Q: What is the target, and where does the binder sit?

A: The target is protein CBG28086 from Caenorhabditis briggsae. The binder, an antibody Fv, lies across a helical surface where hydrophobic side chains mix with charged ones.

Q: Here is the target sequence: MPPFTNSNPGNMPNEAPVDEIRNIEMTQEQEAALSDAIARVRRIIHITVESQAADEVKLHILRKCTLINDIFDEILEADRRDFFEAEEPRYNALIQDLQDDFRMNII

And here is the starting Fv: VH: QVQLVQSGAEVKKPGASVKVSCKASGYTLSFRFMHWVRQAPGQGLEWMGETFMGGDLTTYNEKFKGKATMTRDTSTSTAYMELSSLRSEDTAVYYCTIILSPSHGFDYWGQGTLVTVSS VL: DIVMTQTPLSLSVTPGQPASISCRSSQSDPIYLVLRQLEWYLQKPGQSPKLLIYKFSNRASGVPDRFSGSGSGTDFTLKISRVEAEDVGVYYCFQYSGTTGTFGQGTKLEIK

A model of the two together, with the target as the first chain:
């Protein structure tokens, strides 16, 4: 049994049978990339919480962190190569936006 | 699948130190956070802290600052927790555990390492 | 200091009957509330703890659907719709904020 239940997103592309698509798990390289992204967001959380910034600035940053973490949770729950490939550009854009705000307001 | 194997039980005298190891297999841990949890005999679970396996980011429960030191060796996929200045109150089972996702909780636990401190 | 208070601390249940365990967090700081995760663990006798519920109400892989989690704000509940003999052990709630984790004191469940 996989560690996460797959939330079937409805109409999957039909390039391969649905069960084969859902069973094509992420590569080690994809897992490493996701792990780096997770660690990066976690470090921002840690530094932000301990920073001297005003609470409203901290909350702004932390809400972005939780939105990105929700994407990570979905990717890990799906554990599918195609799902990671679709979401990676999205979470990378959000992390870049987060990093810009973090640099401007926290460090 | 992640498997966490801890070092064996230890018996120590007060004032000594002990280093518990936790070796991971099944995933590259350099991108994960390892957590440590203790359980004194007949007592509940206590969260001790976390360390990032891929870099220098460690957070301690305030209760254990100065008592515990958490480190890692990425080349062997092993996390370590050292307890210093041991007292009888440090007698406990020490668990390593890991999360796979920011919101998923501790899916994988080591088998626990009993540390006994007696005079 | 954050405290997670569980009630009851001990439960004796006839097999097939429901059980309910409550957990209350002392944490009200908005910084930590935005990050808060709430989890439930079972430690069976002689074993490492096992994740039951994460993210307030999601069952972990392999956990039977007779287990459910609910709650919001500072008050959370674990329910077992029909207790079975294999459910014996100590149940812990756990709050984690991405920087700080705290377990409840535990609830021992026994079969009578």
């Amino acid at each position: 049994m996989p560690p996460f239940t797959n939330s079937n997103p409805g109409n999957m592309p039909n390039e391969a049978p649905v069960d084969e698509i859902r069973n094509i798990e992420m590569t080690q390289e994809q897992e490493a990339a996701l792990s780096d992204a997770i660690a990066r967001v976690r470090r921002i959380i840690h530094i932000t919480v301990e920073s001297q910034a005003a609470d409203e600035v901290k909350l702004h940053i932390l809400r972005k962190c939780t939105l990105i973490n929700d994407i990570f949770d979905e990717i890990l729950e799906a554990d599918r190569r195609d799902f990671f490939e679709a979401e990676e550009p999205r979470y990378n854009a959000l992390i870049q936006d987060l990093q810009d705000d973090f640099r401007m307001n926290i460090i | 699948q992640v498997q966490l194997v801890q070092s064996g039980a230890e018996v120590k005298k007060p004032g000594a130190s002990v280093k518990v190891s936790c070796k991971a297999s099944g995933y590259t841990l350099s991108f994960r956070f390892m957590h440590w949890v203790r359980q004194a005999p007949g007592q509940g679970l206590e969260w001790m802290g976390e360390t990032f396996m891929g870099g220098d980011l460690t957070t301690y429960n305030e209760k254990f600052k100065g008592k515990a030191t958490m480190t890692r060796d990425t080349s062997t996929s092993t996390a370590y927790m050292e307890l210093s200045s041991l007292r009888s109150e440090d007698t406990a089972v020490y668990y390593c555990t890991i999360i796979l996702s920011p919101s998923h909780g501790f899916d994988y636990w080591g088998q626990g390492t009993l540390v006994t401190v007696s005079s | 200091d954050i405290v997670m208070t569980q009630t009851p601390l001990s439960l004796s249940v006839t097999p097939g009957q429901p059980a309910s365990i409550s957990c209350r967090s002392s944490q009200s700081d908005p910084i930590y509330l935005v990050l808060r995760q709430l989890e439930w663990y079972l430690q069976k006798p002689g074993q490492s703890p096992k994740l039951l519920i994460y993210k307030f109400s999601n069952r972990a892989s392999g956990v039977p659907d007779r287990f459910s989690g609910s709650g919001s704000g500072t008050d959370f509940t674990l329910k077992i719709s029909r207790v079975e003999a294999e459910d014996v052990g100590v149940y812990y709630c756990f709050q984690y904020s991405g920087t700080t984790g705290t377990f409840g004191q535990g609830t021992k469940l026994e079969i009578k």

How should I read the steps?

A: All structures and outcomes are computed predictions, so real binding may differ. H: and L: mark the binder's heavy and light chains, each numbered sequentially, and residues without a prefix are the target's. Each step is compared with the template, the best design so far.

Q: What does H:F31L do?

A: H:Phe31, in CDR-H1, rests against Ser35. The mutation is predicted to stabilize the complex, and it enters the template. Leucine keeps Ser35 and adds Glu31, Leu34 and Leu76, although H:Ser101 loses its hydrogen bond to Asp73. A smaller, branched side chain probably settles between these residues more easily than a rigid ring.

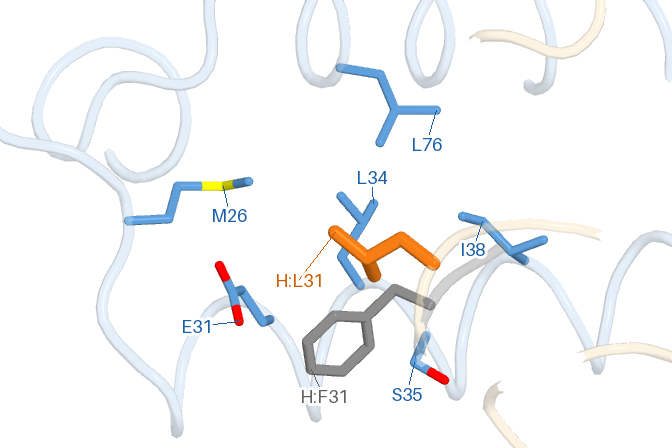
H:F31L, with the old binder overlaid on the new pose, shows the old side chain in gray, the new in orange, and target residues including Glu31, Leu34, Ser35 and Leu76 in blue. Throughout, dashed lines are the polar contacts of just the one model drawn; only those that persist from model to model count as bonds in the text.

Q: How about H:G55E?

A: H:Gly55, in CDR-H2, has no lasting contact with the target. Predicted stability stays about the same, so the template stands. The glutamate touches Ala39 and forms a salt bridge with Arg43, but it also lies near Asp36. Attraction and repulsion may cancel.

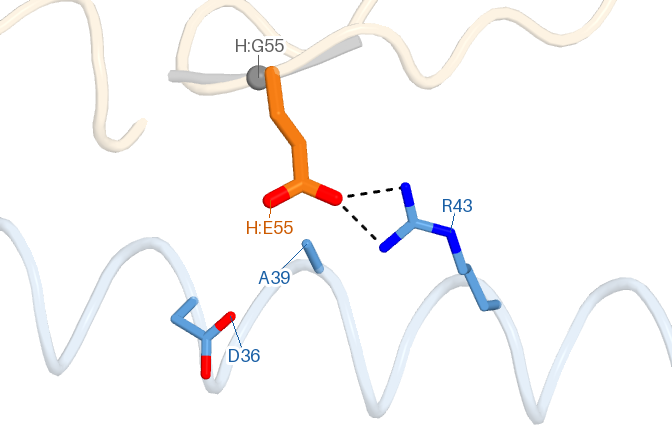
H:G55E is shown with Asp36, Ala39 and Arg43.

Q: And L:V34L, in the light chain?

A: L:Val34, in CDR-L1, lies against Leu59, Leu62 and Arg63. The prediction hardly moves, and valine stays. Leucine meets the same residues, while H:Thr28 loses its packing against Glu31. The patch seems to accept an extra carbon without rewarding it.

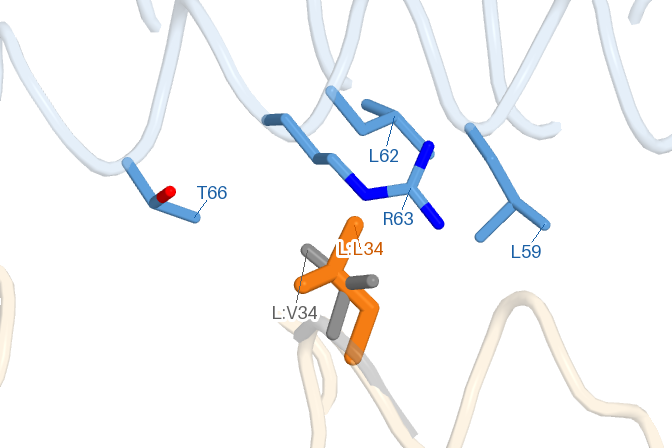
L:V34L appears beside Leu59, Leu62, Arg63 and Thr66.

Q: What happens with H:Y27S/H:G54D/L:Y96F?

A: H:Tyr27 in CDR-H1 makes no regular target contact, H:Gly54 in CDR-H2 grazes Ser35, and L:Tyr96 in CDR-L3 hydrogen bonds to Arg42. The combination is predicted to be neutral and is not kept. Neither new heavy chain residue gains a contact, and L:Phe96, lacking the hydroxyl, only brushes Arg42. Elsewhere H:Ser101 regains its bond to Asp73, while H:Thr28 loses its bond to Glu31 and H:Phe52 its packing against Ser35. The tyrosine's bond may be dispensable, or its loss may be offset.

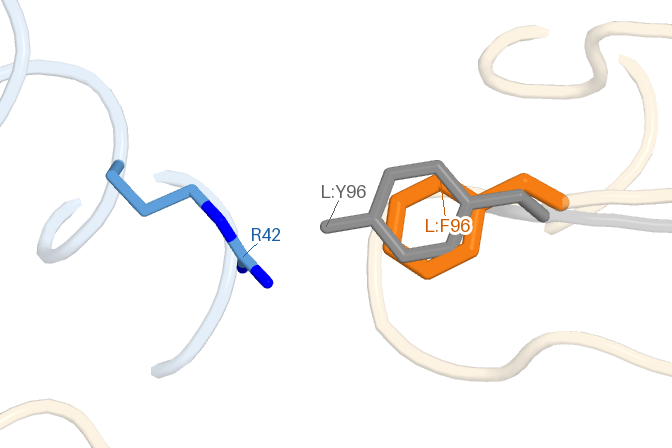
L:Y96F is drawn with Arg42.

Q: What about H:L57H?

A: H:Leu57, in CDR-H2, lies across Ala39, Arg42 and Arg43. Histidine here is predicted to destabilize the complex, so leucine remains. The ring keeps Ala39 and Arg43 but loses Arg42, and the return of the bond from H:Ser101 to Asp73 does not compensate. Leucine probably suits the alanine and the aliphatic stems of the arginines better than a polar ring does.

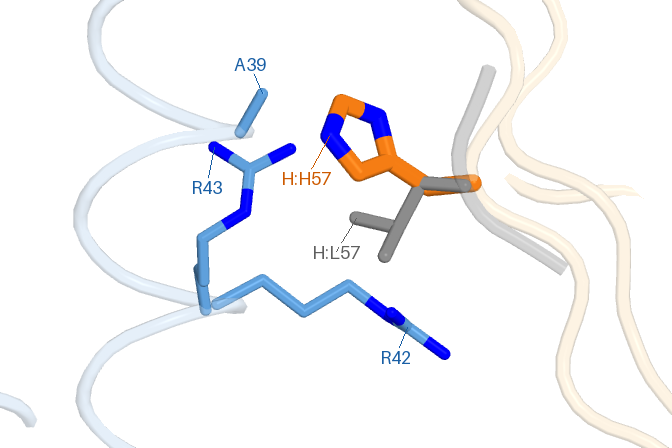
H:L57H is shown among Ala39, Arg42 and Arg43.

Q: How does H:T28N fare?

A: H:Thr28, in CDR-H1, touches Glu31 and hydrogen bonds to it. No real change in stability is predicted, and the template keeps threonine. Asparagine preserves the hydrogen bond without the packing, which suggests that this packing contributes little.

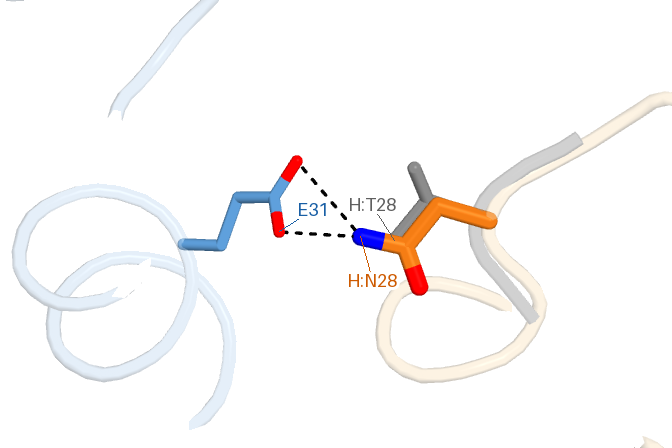
H:T28N appears next to Glu31.

Q: And L:T99S?

A: L:Thr99, in CDR-L3, leans on His46. The modelled complex is about as stable as before, so the mutation is set aside. Serine instead touches and hydrogen bonds to the target's Glu50, while H:Thr28 loses its hold on Glu31. This looks like an even trade.

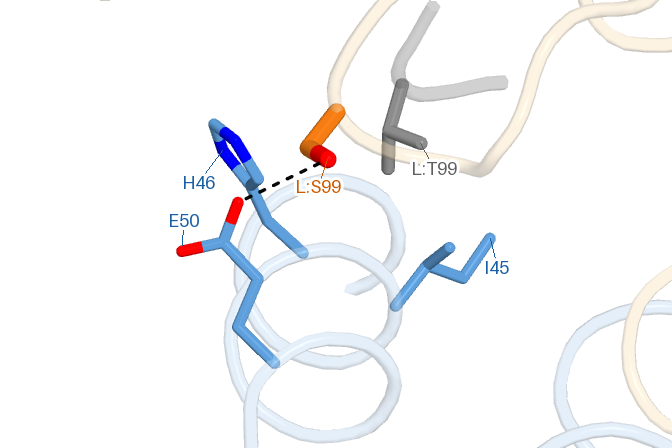
L:T99S is drawn with the target's Ile45, His46 and Glu50.

Q: What comes of H:T28R/H:L31F/H:L57I?

A: H:Thr28 bonds to Glu31; H:Leu31 touches Glu31, Leu34, Ser35 and Leu76; and H:Leu57 covers Ala39, Arg42 and Arg43. Together the mutations are predicted to destabilize the complex, and they are dropped. H:Arg28 forms salt bridges with Glu31 and Asp79, and H:Ser101 bonds to Asp73 again, but H:Phe31 misses Leu34 and H:Ile57 misses Arg42. Lost packing may outweigh the new charge pairs. That agrees with the earlier preference for H:Leu31, though this step cannot divide the blame.

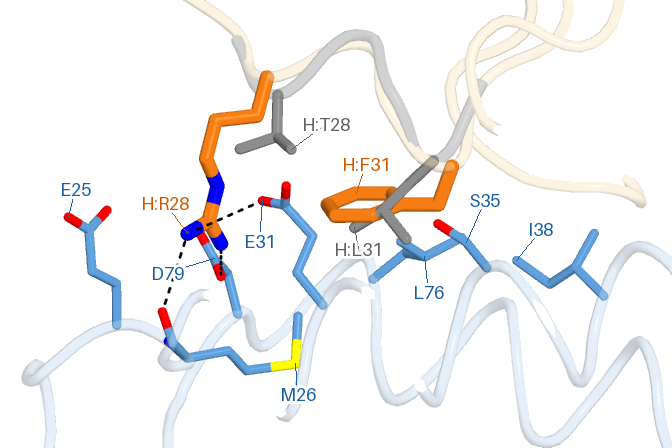
H:T28R/H:L31F is shown with nearby target residues, including Glu31, Ser35, Leu76 and Asp79.

Q: What does H:G54W do?

A: H:Gly54 only skims Ser35. The prediction is that tryptophan destabilizes the complex, so glycine stays. The indole lies against Ala32 and Ser35, and L:Pro30 gains contact with Leu59, while H:Thr28 loses its bond to Glu31. These contacts do not clearly explain the result. Since aspartate is tolerated here in a combination, bulk may be the difficulty.

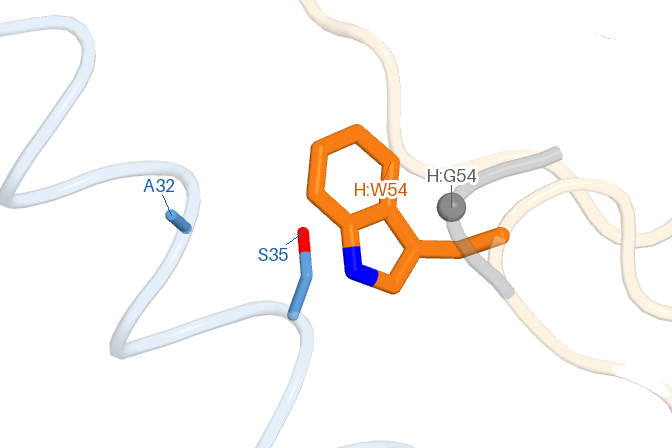
H:G54W appears with Ala32 and Ser35.

Q: How about H:P102I?

A: H:Pro102, in CDR-H3, sits against Asn69. Isoleucine is predicted to stabilize the complex and joins H:F31L in the template. It keeps Asn69, reaches Ile38 and Phe72, and makes a backbone hydrogen bond to Asp73. The likely benefit is twofold: a larger hydrophobic side chain reaches nonpolar surface, and replacing proline frees a backbone NH to donate a bond.

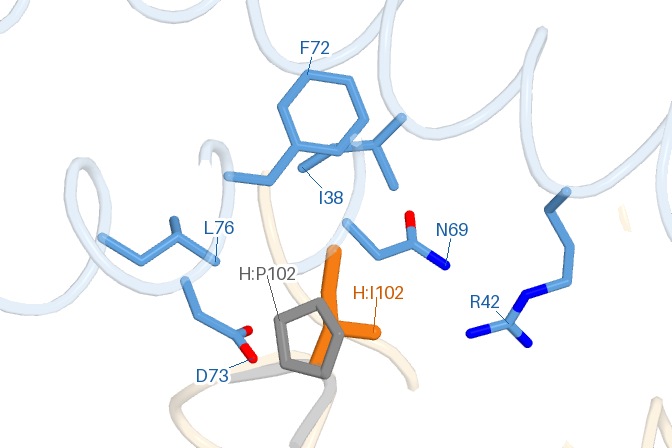
H:P102I is shown with target residues including Ile38, Asn69, Phe72 and Asp73.

Q: And H:T28G?

A: In this template H:Thr28 scarcely reaches Glu31. Removing its side chain leaves predicted stability much the same, and the template is unchanged. Glycine is equally marginal against Glu31. As with asparagine, the position appears to contribute little.

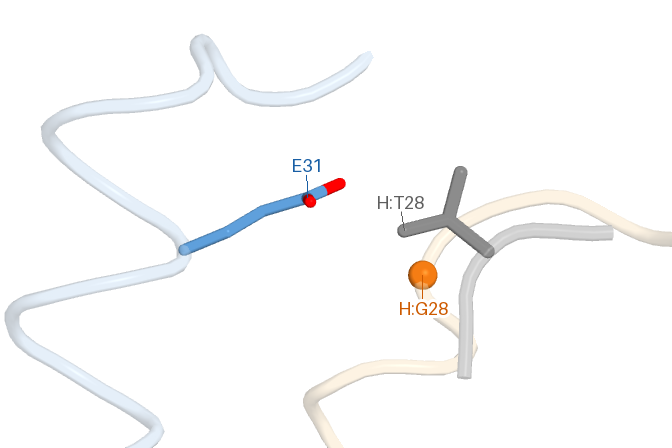
H:T28G is drawn beside Glu31, with the old binder overlaid on the new pose.

Q: What happens with H:F33M/H:F52Y/H:S101R?

A: H:Phe33 in CDR-H1 touches Ile38 and Arg42; H:Phe52 in CDR-H2 covers Ser35, Ile38 and Ala39; and H:Ser101 in CDR-H3 meets Asp73. This set is predicted to destabilize the complex and is discarded. H:Met33 keeps Arg42 but loses Ile38. H:Tyr52 retains the ring's contacts and adds hydrogen bonding to Ser35, while H:Arg101 stays against Asp73 and forms a salt bridge with Glu77. The polar gains may not repay the lost packing and the cost of shedding water, but no single mutation can be blamed.

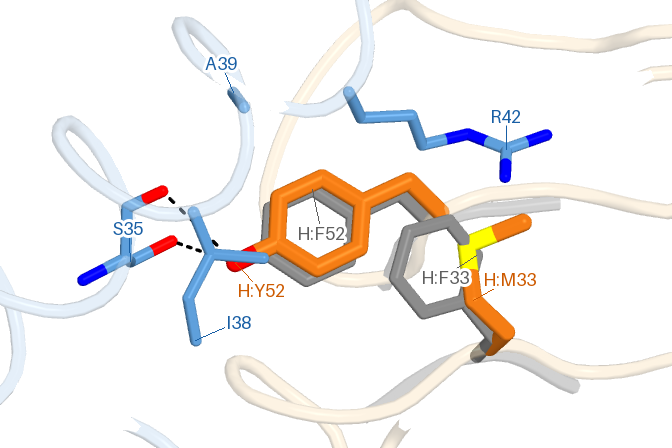
H:F33M/H:F52Y appears with Ser35, Ile38, Ala39 and Arg42.

Q: What about H:F52D?

A: The ring of H:Phe52 spans Ser35, Ile38 and Ala39. With aspartate in its place, the complex is predicted to be destabilized, and phenylalanine is retained. Aspartate merely grazes Ala39, and H:Leu31 loses Glu31, Leu34 and Leu76. H:Asp56 gains a salt bridge with Arg43, H:Leu57 reaches His46 and H:His104 reaches Glu77, apparently without making up the loss. A short, charged side chain is probably a poor cover for this largely nonpolar patch.

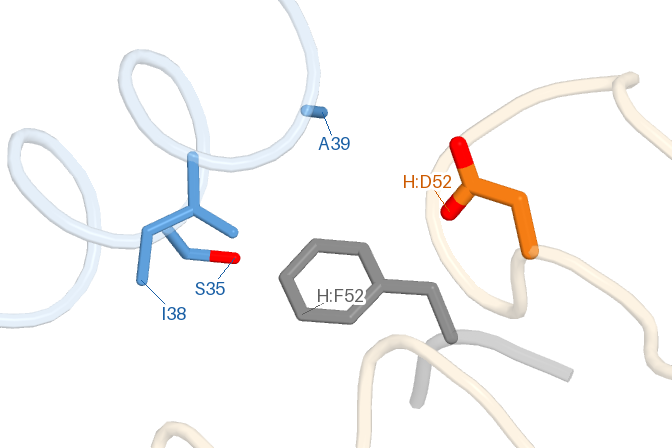
H:F52D is shown against Ser35, Ile38 and Ala39.

Q: How does H:L31R/H:F52V/H:L57E turn out?

A: These hydrophobic residues line the helix from Glu31 to Arg43, with H:Leu31 also touching Leu76. Replacing them is predicted to destabilize the complex, so all are kept as they were. H:Arg31 forms salt bridges with Glu31 and Asp79 but loses Leu34 and Ser35. H:Val52 touches only Arg42, H:Glu57 pairs with Arg43 but loses Ala39 and Arg42, and H:Ser101 comes away from Asp73. Taken together, the salt bridges seem a poor substitute for hydrophobic fit.

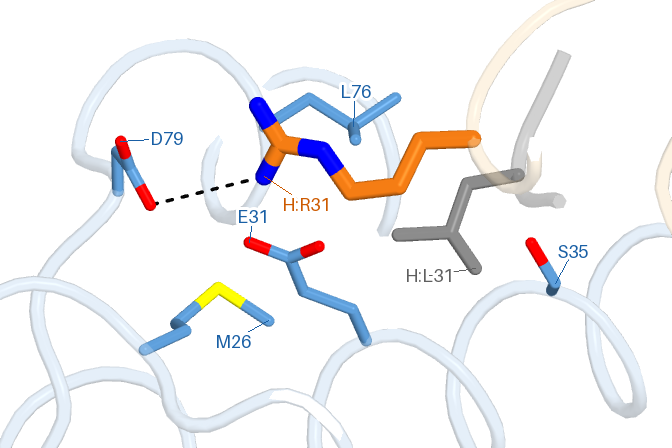
H:L31R is drawn with target residues including Glu31, Leu76 and Asp79, with the old binder overlaid on the new pose.

Q: And H:S103T/L:D29N/L:V34L?

A: H:Ser103 in CDR-H3 bonds to Asp73 through backbone and side chain, L:Asp29 in CDR-L1 sits near the like charge of Asp55, and L:Val34 touches Leu59, Leu62 and Arg63. The predicted effect is negligible, and nothing is carried forward. Threonine keeps the bonds and adds packing against Asp73, asparagine removes the charge repulsion, and leucine keeps valine's partners. H:Ile102 also reaches Leu76. The contacts do not explain why these apparent gains bring no benefit.

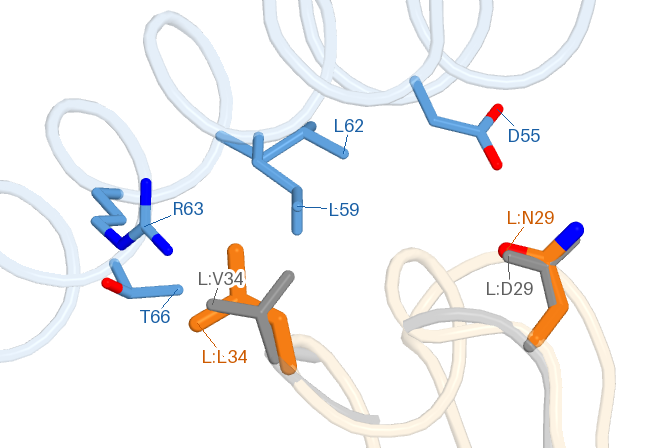
L:D29N/L:V34L is shown with Asp55, Leu59, Leu62, Arg63 and Thr66.

Q: What does L:V34M do?

A: L:Val34 still rests on Leu59, Leu62 and Arg63. Methionine is predicted neither to stabilize nor to destabilize the complex, so the template holds. It touches the same residues, suggesting that this patch accepts hydrophobic side chains of several shapes.

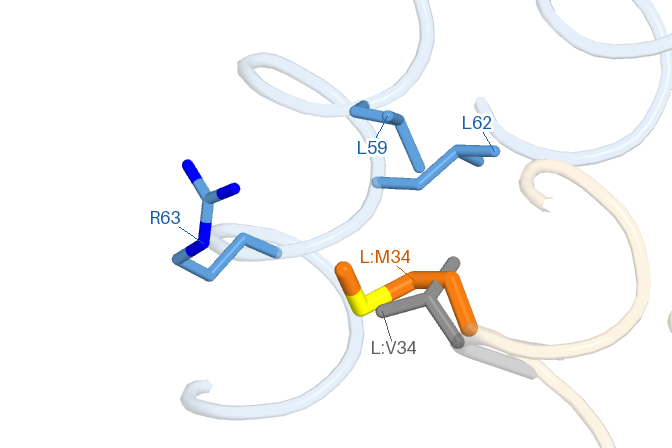
L:V34M appears beside Leu59, Leu62 and Arg63.

Q: How about H:F52I?

A: H:Phe52 lies over Ser35, Ile38 and Ala39. The swap is predicted to destabilize the complex and is not adopted. Isoleucine holds only Ile38, and L:Val34 loses Arg63. Hydrophobicity alone seems insufficient here; the breadth of the ring probably matters.

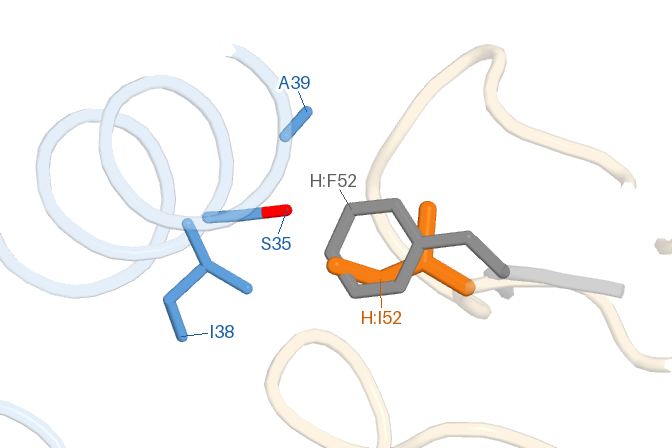
H:F52I is drawn with Ser35, Ile38 and Ala39.

Q: What happens with H:M34L/H:I99K/L:V34L?

A: H:Met34 in CDR-H1 and H:Ile99 in CDR-H3 have no persistent target contacts, while L:Val34 meets Leu59, Leu62 and Arg63. The combination is predicted to stabilize the complex and becomes the template. The new heavy chain residues still make no regular contact, and L:Leu34 adds Thr66. H:Arg32 and H:Ser101 now touch Leu76 and H:Ser101 bonds to Glu77, while H:Ile102 loses Ile38 and Phe72. Because L:V34L alone is neutral on an earlier template, the heavy chain mutations may help by reshaping the loops, but their separate roles are unresolved.

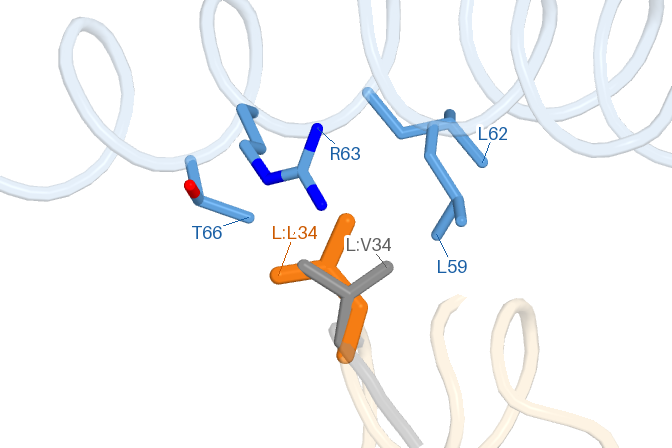
L:V34L is shown among Leu59, Leu62, Arg63 and Thr66.

Q: Which design is best overall?

A: The one carrying H:F31L/H:M34L/H:I99K/H:P102I/L:V34L. Its complex is predicted to be far more stable than the starting one, and its interface is modelled with confidence.

Its sequence is: VH: QVQLVQSGAEVKKPGASVKVSCKASGYTLSLRFLHWVRQAPGQGLEWMGETFMGGDLTTYNEKFKGKATMTRDTSTSTAYMELSSLRSEDTAVYYCTIKLSISHGFDYWGQGTLVTVSS VL: DIVMTQTPLSLSVTPGQPASISCRSSQSDPIYLLLRQLEWYLQKPGQSPKLLIYKFSNRASGVPDRFSGSGSGTDFTLKISRVEAEDVGVYYCFQYSGTTGTFGQGTKLEIK

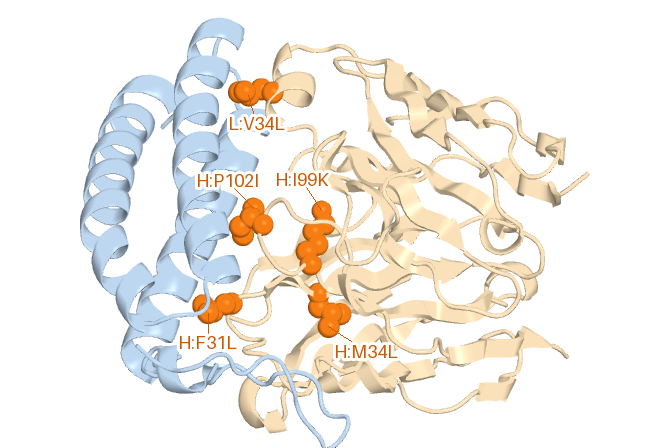
The whole final complex has the target in pale blue, the binder in pale orange, and the side chains that differ from the start as orange spheres.

Q: So what does this target want from a binder?

A: The predictions favor well-fitted hydrophobic side chains along the helix from Glu31 to Arg43: leucine at H:31, a phenylalanine ring at H:52 and leucine at H:57. H:Phe33 and the salt bridge from H:Glu50 to Arg42 accompany them, though neither is tested alone. In CDR-H3 they favor isoleucine over proline at H:102, with its backbone bonded to Asp73, and the small hydroxyl residues at H:101 and H:103 bond to the same acidic patch. H:Leu34 and H:Lys99 are supported only as a set with L:Leu34.

The light chain covers Leu59 and Leu62 with aliphatic residues, and valine, leucine or methionine serves at L:34. H:28 also tolerates asparagine or glycine. The predictions argue against replacing the ring at H:52 with a smaller side chain, against histidine at H:57 or tryptophan at H:54, and against giving up packing to gain salt bridges.